# An antibody Fv against holo-[acyl-carrier-protein] synthase

The target is holo-[acyl-carrier-protein] synthase from unclassified Bacillota: MIGVDIIKISRVYNLQDDFPERILSSDEYKRYLSFEDEENKARFLATRWASKEAYVKASGNKTIDFRKISVMSDESGRPHLYVNGKECGEVSLSHDGYAIAVVLIKE

The starting Fv, numbered sequentially along its heavy (H:) and light (L:) chains: VH: EVQLQESGPSLVKPSQTLSLTCSVTGDSKSANSASWIRKFPGNKLEYMGYINLPGNKFYHPSLKSRISITRDTSKNQHYLQLSSVTTEDTATYYCANSNLEYWGEGTLVTVSA VL: DIVLTQSPATLSVTPGDSVSLSCRASQSVRLLLHWYQQKSHESPRLLIKYANKLASGIPSRFSGSGSGTDFTLSINSVETEDFGMYFCQQMYKLPYTFGGGTKLEIK

Backbone model:
Amino acid sequence: MIGVDIIKISRVYNLQDDFPERILSSDEYKRYLSFEDEENKARFLATRWASKEAYVKASGNKTIDFRKISVMSDESGRPHLYVNGKECGEVSLSHDGYAIAVVLIKE
Amino acid sequence: EVQLQESGPSLVKPSQTLSLTCSVTGDSKSANSASWIRKFPGNKLEYMGYINLPGNKFYHPSLKSRISITRDTSKNQHYLQLSSVTTEDTATYYCANSNLEYWGEGTLVTVSA
Amino acid sequence: DIVLTQSPATLSVTPGDSVSLSCRASQSVRLLLHWYQQKSHESPRLLIKYANKLASGIPSRFSGSGSGTDFTLSINSVETEDFGMYFCQQMYKLPYTFGGGTKLEIK
């Protein structure tokens, strides 16, 4: 099952101040706050938001708490998707004014 | 939510390797990342290192040659090894999740001849 | 390493008093500063995360403020269960570091 989502990065500037806390996992939120540059913060938030939407589309799990989904990069910079701490499927991210995420869930 | 519990020996001789296990349980098992912290006599806390969700590691520079943090994700366990211990390694050892939101109960390890 | 200096080292109060505990960082940690309580024979308990956000299950008499290098933990109307050690901790730069603690004790 494949899910895809796209988020205009500029949308994150118009969200409620608590939005990152409501959607980012604990590990993602720490990474988000560590960025000094607002553009990098915006891109990080938008890509993780898109990833979680793509996961919902791929899994059909419309009620999952987004904070239980983590998209974290390994040492090579490759992103990995985790649900409740367990690696789940595959994810790929790209951005250029928009953030796009593709999630592939194996049976 | 998440519950952490340290286990291992309470007494270790100088020059030996200290080995501790952190077992993670609870309603959410999303905490497959771990941090290790120790508290010395006199209430000084030291962050020892971590292993994060993808498996990236950090070790405190003063411990870098002696410390190993590993995990077994199938068992929801994390492991601390500290080699070549001295009496200065006597402390209460804690495991916690990567962001130090949930801590284990701690285990006192005494290094004594 | 970023040094966190807590003051005072000991604070003697009567239940019902309101108090403020100080944590000063040797360089900016932005908002990535946390406060913990540790009672005798217990593990640390997270009180305040990211300088000013109340952790889950923590009474509203606890609050945090500050950013950069100067941070304050406030306890409005101290209760008998509040006595113990209080630590600040930064997660901005590795290695993460803790303050030396403030002991809150009954007068």

Every structure and outcome here is a prediction, not an experimental result.

## CDR-H1, CDR-H2 and the light chain around target Leu33

H:p.Ser33Asn + H:p.Leu53Ile is predicted to weaken affinity greatly against the starting Fv, our initial template. H:Ser33 only grazes target Asp27, while H:Leu53 rests against target Tyr82 and Gly85. Isoleucine branches closer to the backbone and may fit there poorly, but the variant cannot be placed reliably on the target.

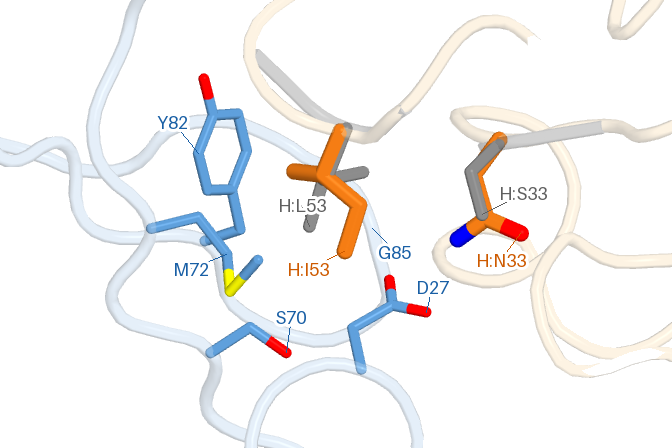
H:p.Ser33Asn + H:p.Leu53Ile overlaid on the template pose, with old side chains gray, new ones orange, and target residues including Asp27, Tyr82 and Gly85 blue. In every panel, a dashed line is a polar contact in that particular model; the text goes by what most predictions agree on, which may be fewer bonds.

With H:p.Ser33Tyr + L:p.Leu32Pro, the modelled interaction loses much of its strength. L:Leu32 makes a hydrophobic contact with target Leu33 in the template. Proline could distort that loop, or tyrosine could crowd target Asp27; without a dependable pose, neither can be singled out.

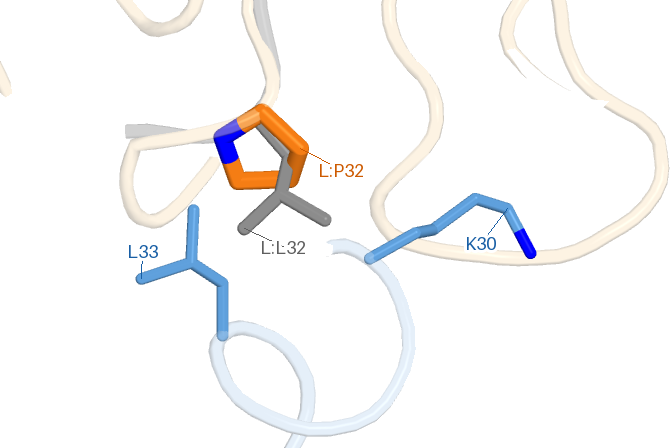
L:p.Leu32Pro overlaid on the template pose beside target Lys30 and Leu33.

The H:p.Ser30Thr + H:p.Leu53Phe variant is expected to associate far less readily than the template. No convincing complex emerges. Since H:Ser30 has no persistent target contact, I suspect the phenyl ring, which may be too bulky against target Tyr82 and Gly85.

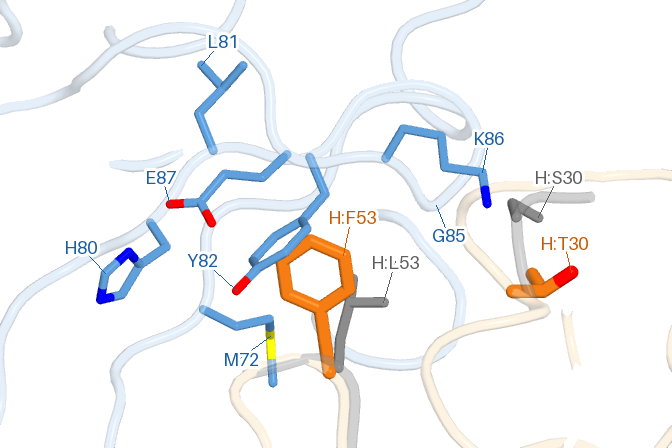
H:p.Ser30Thr + H:p.Leu53Phe overlaid on the template pose near target Met72, Tyr82 and Gly85.

H:p.Pro54Tyr + L:p.Tyr50His sharply lowers predicted affinity. H:Pro54 lies against the target strand from Met72 to Asp74, and L:Tyr50 against helical target residues Tyr29 and Leu33. Enlarging the first ring and shrinking the second could spoil both fits, though the new placement is uncertain.

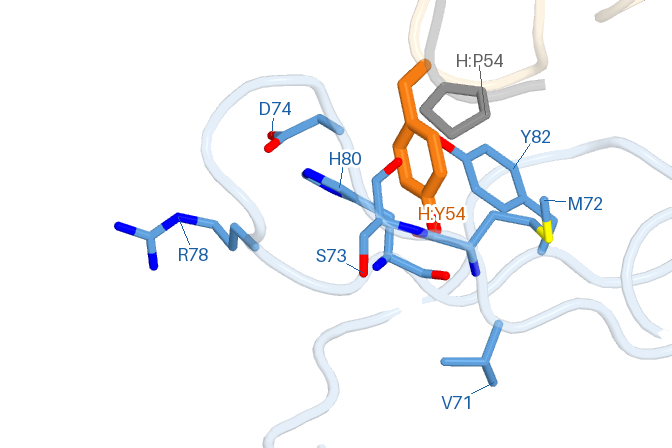
H:p.Pro54Tyr overlaid on the template pose by target Met72, Ser73, Asp74 and Tyr82.

The interaction computed for H:p.Ser33Asn + L:p.Tyr50Lys is far weaker than the template's. Again the pose is unresolved. A flexible, charged lysine seems a poor replacement for a ring against target Tyr29 and Leu33, but H:Asn33, present in an earlier loss, may contribute.

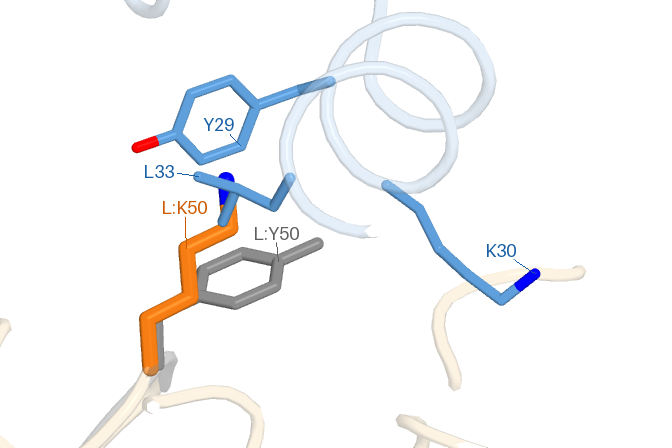
L:p.Tyr50Lys overlaid on the template pose against target Tyr29, Lys30 and Leu33.

## Target Lys30 and the surrounding charges

The H:p.Ser28Glu + L:p.Met91Asp variant is predicted to associate far more readily, and becomes the template. L:Asp91 keeps methionine's packing against target Lys30 and adds a salt bridge to it. H:Glu28, like the serine, only brushes target Asn84, and H:Asn99 loses its hydrogen bond to the target Ser26 backbone. Charge pairing is a plausible explanation, although neither substitution is tested alone.

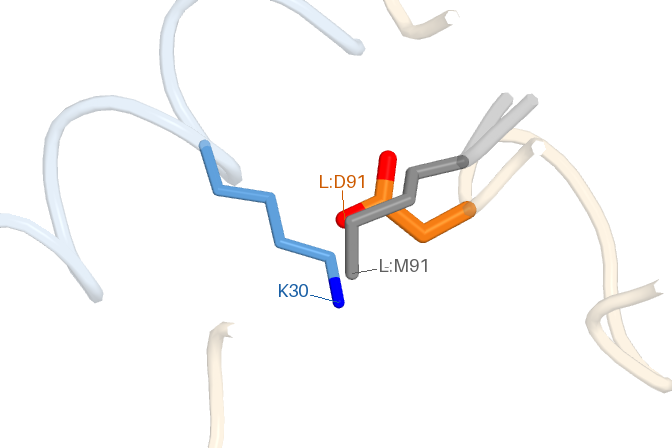
L:p.Met91Asp beside target Lys30.

H:p.Asn99Arg + L:p.Lys53Asp greatly weakens predicted affinity. H:Asn99 only skims target Ser26, whereas L:Lys53 forms a salt bridge with target Glu21. No trustworthy pose results, but aspartate would presumably turn that attraction into repulsion.

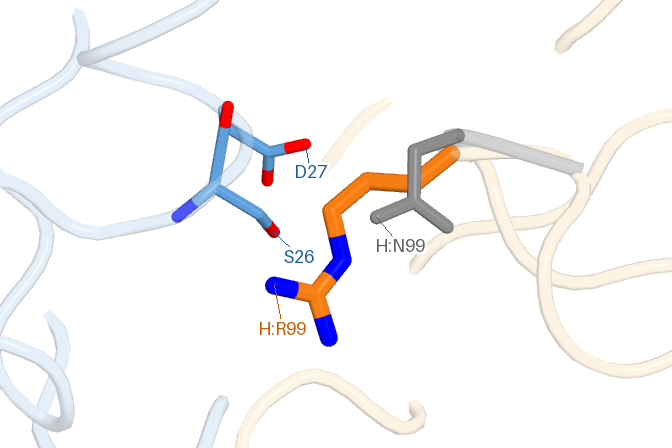
H:p.Asn99Arg overlaid on the template pose near target Ser26 and Asp27.

With H:p.Pro54Glu + L:p.Asp91Gly, the modelled interaction falls far below the template's strength. Glycine removes the side chain that pairs with target Lys30, and glutamate puts an acid where proline meets target Asp74 and Tyr82. Either could explain why no clear binding mode emerges.

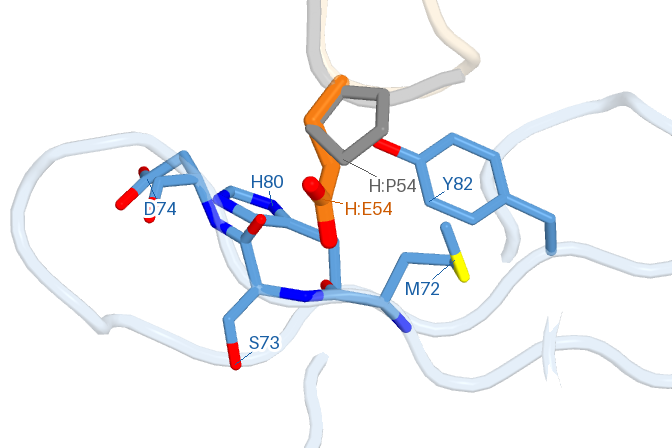
H:p.Pro54Glu overlaid on the template pose near target Met72, Asp74 and Tyr82.

The L:p.Arg30Pro + L:p.Tyr96Val variant is expected to associate much less readily. L:Arg30 lies against target Glu36, and L:Tyr96 hydrogen-bonds to target Lys30; neither replacement holds a contact. Removing a positive charge near target Lys41, and new packing between L:Leu32 and target Ser34, apparently cannot compensate.

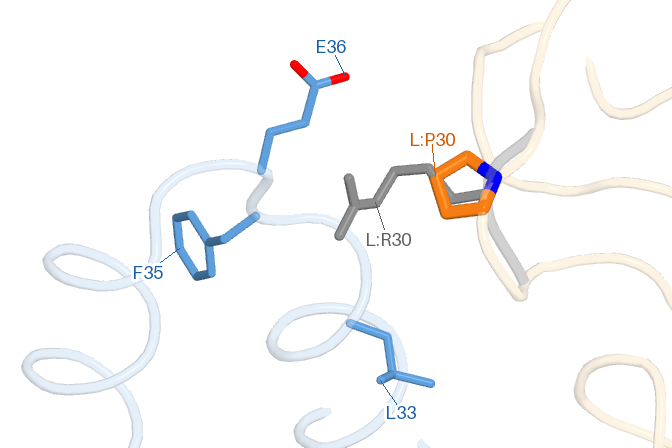
L:p.Arg30Pro near target Leu33, Phe35 and Glu36.

## The target loops around Gly85 and Glu36

H:p.Lys29Met + L:p.Tyr92Leu improves predicted affinity, and both substitutions enter the template. Where H:Lys29 touches target Gly85, methionine settles against target Lys68 and Asn84, perhaps because a neutral chain is more welcome beside lysine. H:Glu28 gains packing against target Lys86.

L:Leu92 retains contact with target Ser34 but gives up tyrosine's hydrogen bond to target Glu36. L:Asp91 exchanges its salt bridge with target Lys30 for a backbone hydrogen bond, so that bridge seems dispensable here.

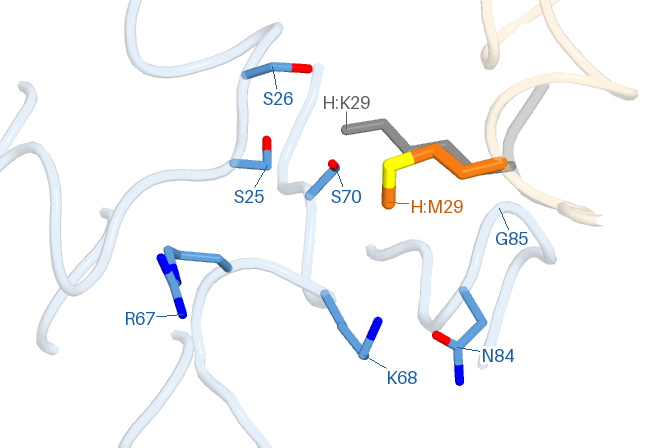
H:p.Lys29Met among target Lys68, Asn84 and Gly85.

The interaction computed for H:p.Asn32Asp + H:p.Asn56Lys is far weaker than the new template's. H:Asp32 trades a hydrogen bond to the target Gly85 backbone for a salt bridge with target Lys86. H:Lys56 still touches target Glu75 but loses the hydrogen bonds to the backbone there and at target Ser73. Although L:Arg30 and L:Asp91 also gain salt bridges, the short amides' bonds to the backbone appear to be worth more.

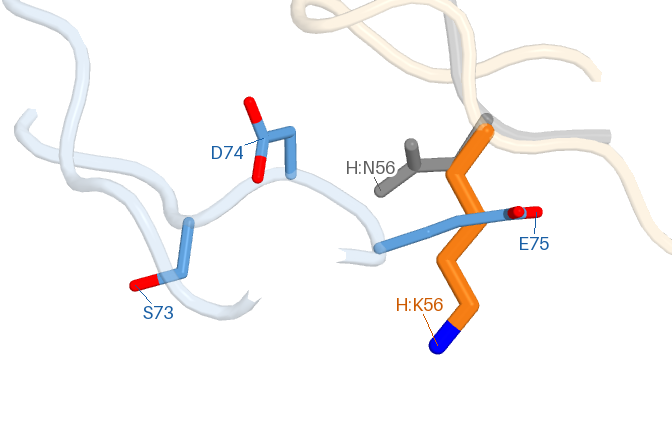
H:p.Asn56Lys beside target Ser73, Asp74 and Glu75.

The H:p.Asn32Gln + L:p.Tyr50Asn variant is predicted to associate less readily. Glutamine, longer by a methylene, touches target Gly85 without the hydrogen bond, and L:Asn50 reaches target Leu33 but no longer Tyr29. Side-chain reach probably matters at both sites. The L:Asp91 salt bridge returns without rescuing the variant.

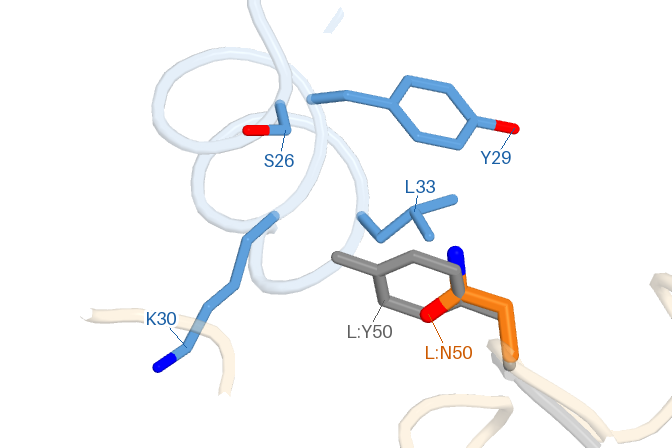
L:p.Tyr50Asn near target Tyr29, Lys30 and Leu33.

L:p.Arg30Pro + L:p.Leu32His severely weakens modelled affinity. In this template L:Arg30 hydrogen-bonds to the backbone of target Leu33 and Ser34; proline, which has no donor, loses contact. L:His32 picks up a bond to the target Leu33 backbone, but L:Asp91 and L:Tyr96 lose theirs to target Lys30, suggesting a wider loosening.

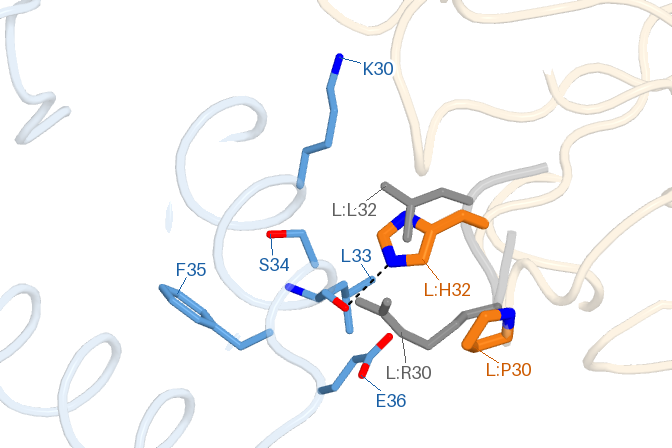
L:p.Arg30Pro + L:p.Leu32His along target Lys30, Leu33, Ser34 and Glu36.

With H:p.Asn32Leu + H:p.Leu53Arg, the predicted interaction loses a great deal of strength. The leucine side chain cannot hydrogen-bond to target Gly85, and arginine brings charge to the largely nonpolar patch at target Met72 and Tyr82. Both look unfavorable, though the pose is too uncertain to confirm it.

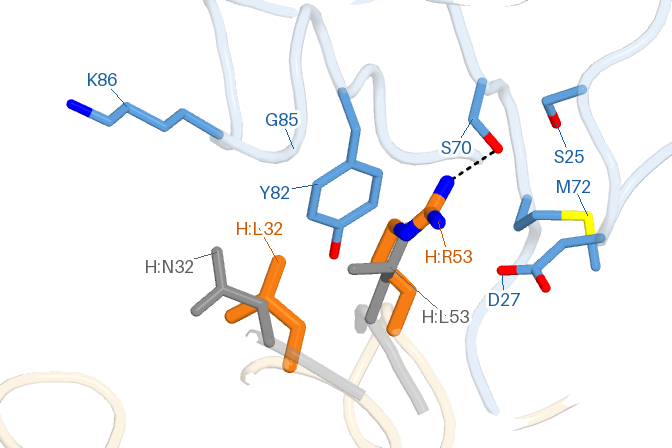
H:p.Asn32Leu + H:p.Leu53Arg near target Met72, Tyr82 and Gly85.

The H:p.Asn52Thr + L:p.Arg30Tyr variant is expected to associate far less readily. H:Thr52 loses a marginal contact with target Met72. L:Tyr30 hydrogen-bonds to target Glu36 but lacks arginine's bonds to the backbone of target Leu33 and Ser34, which again suggests that backbone recognition is hard to replace.

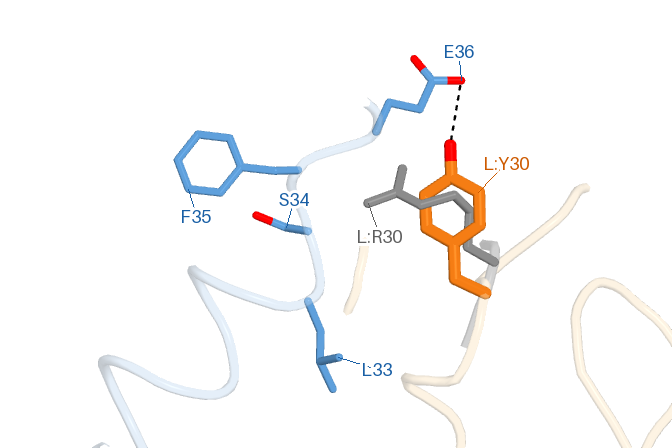
L:p.Arg30Tyr beside target Leu33, Ser34, Phe35 and Glu36.

## The CDR-H1 rim and CDR-L2

H:p.Glu28Tyr + L:p.Tyr50Met greatly reduces predicted affinity. H:Tyr28 lies against target Gly85 and Lys86 but forfeits glutamate's salt bridge to the latter. L:Met50 still meets target Tyr29 and Leu33, while L:Tyr96 loses its hydrogen bond to target Lys30. The lost charge may matter, as may exchanging a flat ring for a flexible chain.

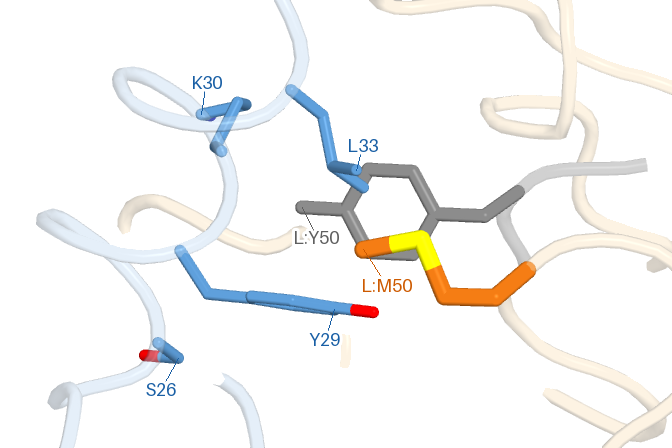
L:p.Tyr50Met against target Tyr29, Lys30 and Leu33.

The interaction modelled for H:p.Ser30His + H:p.Ala31Tyr gains strength over the template, and both substitutions are kept. Neither position holds a target contact before or after. Elsewhere, H:Asn52 now packs against target Met72, and H:Glu28 loses its packing with target Lys86. The larger residues may reshape the loop, but the contacts do not really explain the gain.

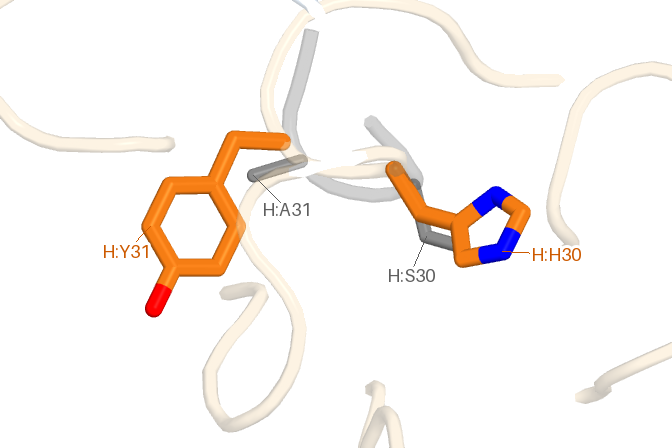
H:p.Ser30His + H:p.Ala31Tyr, with no target residue near enough to draw.

## The whole interface

This last variant is the best overall, with a confidently modelled interface and far stronger predicted binding than the start. It carries H:p.Ser28Glu + H:p.Lys29Met + H:p.Ser30His + H:p.Ala31Tyr + L:p.Met91Asp + L:p.Tyr92Leu.

Its sequence is: VH: EVQLQESGPSLVKPSQTLSLTCSVTGDEMHYNSASWIRKFPGNKLEYMGYINLPGNKFYHPSLKSRISITRDTSKNQHYLQLSSVTTEDTATYYCANSNLEYWGEGTLVTVSA VL: DIVLTQSPATLSVTPGDSVSLSCRASQSVRLLLHWYQQKSHESPRLLIKYANKLASGIPSRFSGSGSGTDFTLSINSVETEDFGMYFCQQDLKLPYTFGGGTKLEIK

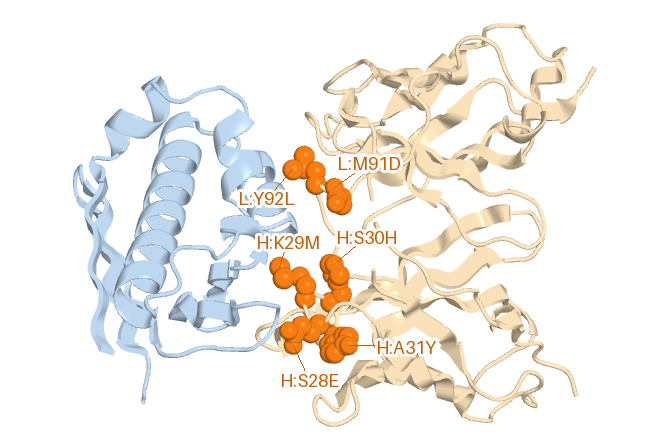
The final complex, with the target pale blue, the binder pale orange and side chains that differ from the start as orange spheres.

On the heavy chain, the predictions favor short amides at H:Asn32 and H:Asn56, bonded to the target backbone at Gly85 and at Ser73 and Glu75, respectively. They also favor modestly sized nonpolar residues, H:Leu53 and H:Pro54, against target Met72 and Tyr82. The room for change lies at H:28 to H:31, including a neutral methionine beside target Lys68.

On the light chain, they favor L:Leu32 and aromatic L:Tyr50 against the target helix at Leu33, L:Arg30 donating hydrogen bonds to the backbone at its end, and positive L:Lys53 opposite target Glu21. Acidic L:Asp91 and hydrogen-bonding L:Tyr96 suit target Lys30, while leucine suffices at L:92.

Because substitutions come in pairs, each preference is an inference. Taken together, the predictions argue against proline in CDR-L1, bulk or charge at H:53 and H:54, replacing L:Tyr50, and giving up hydrogen bonds to the target backbone in exchange for new salt bridges.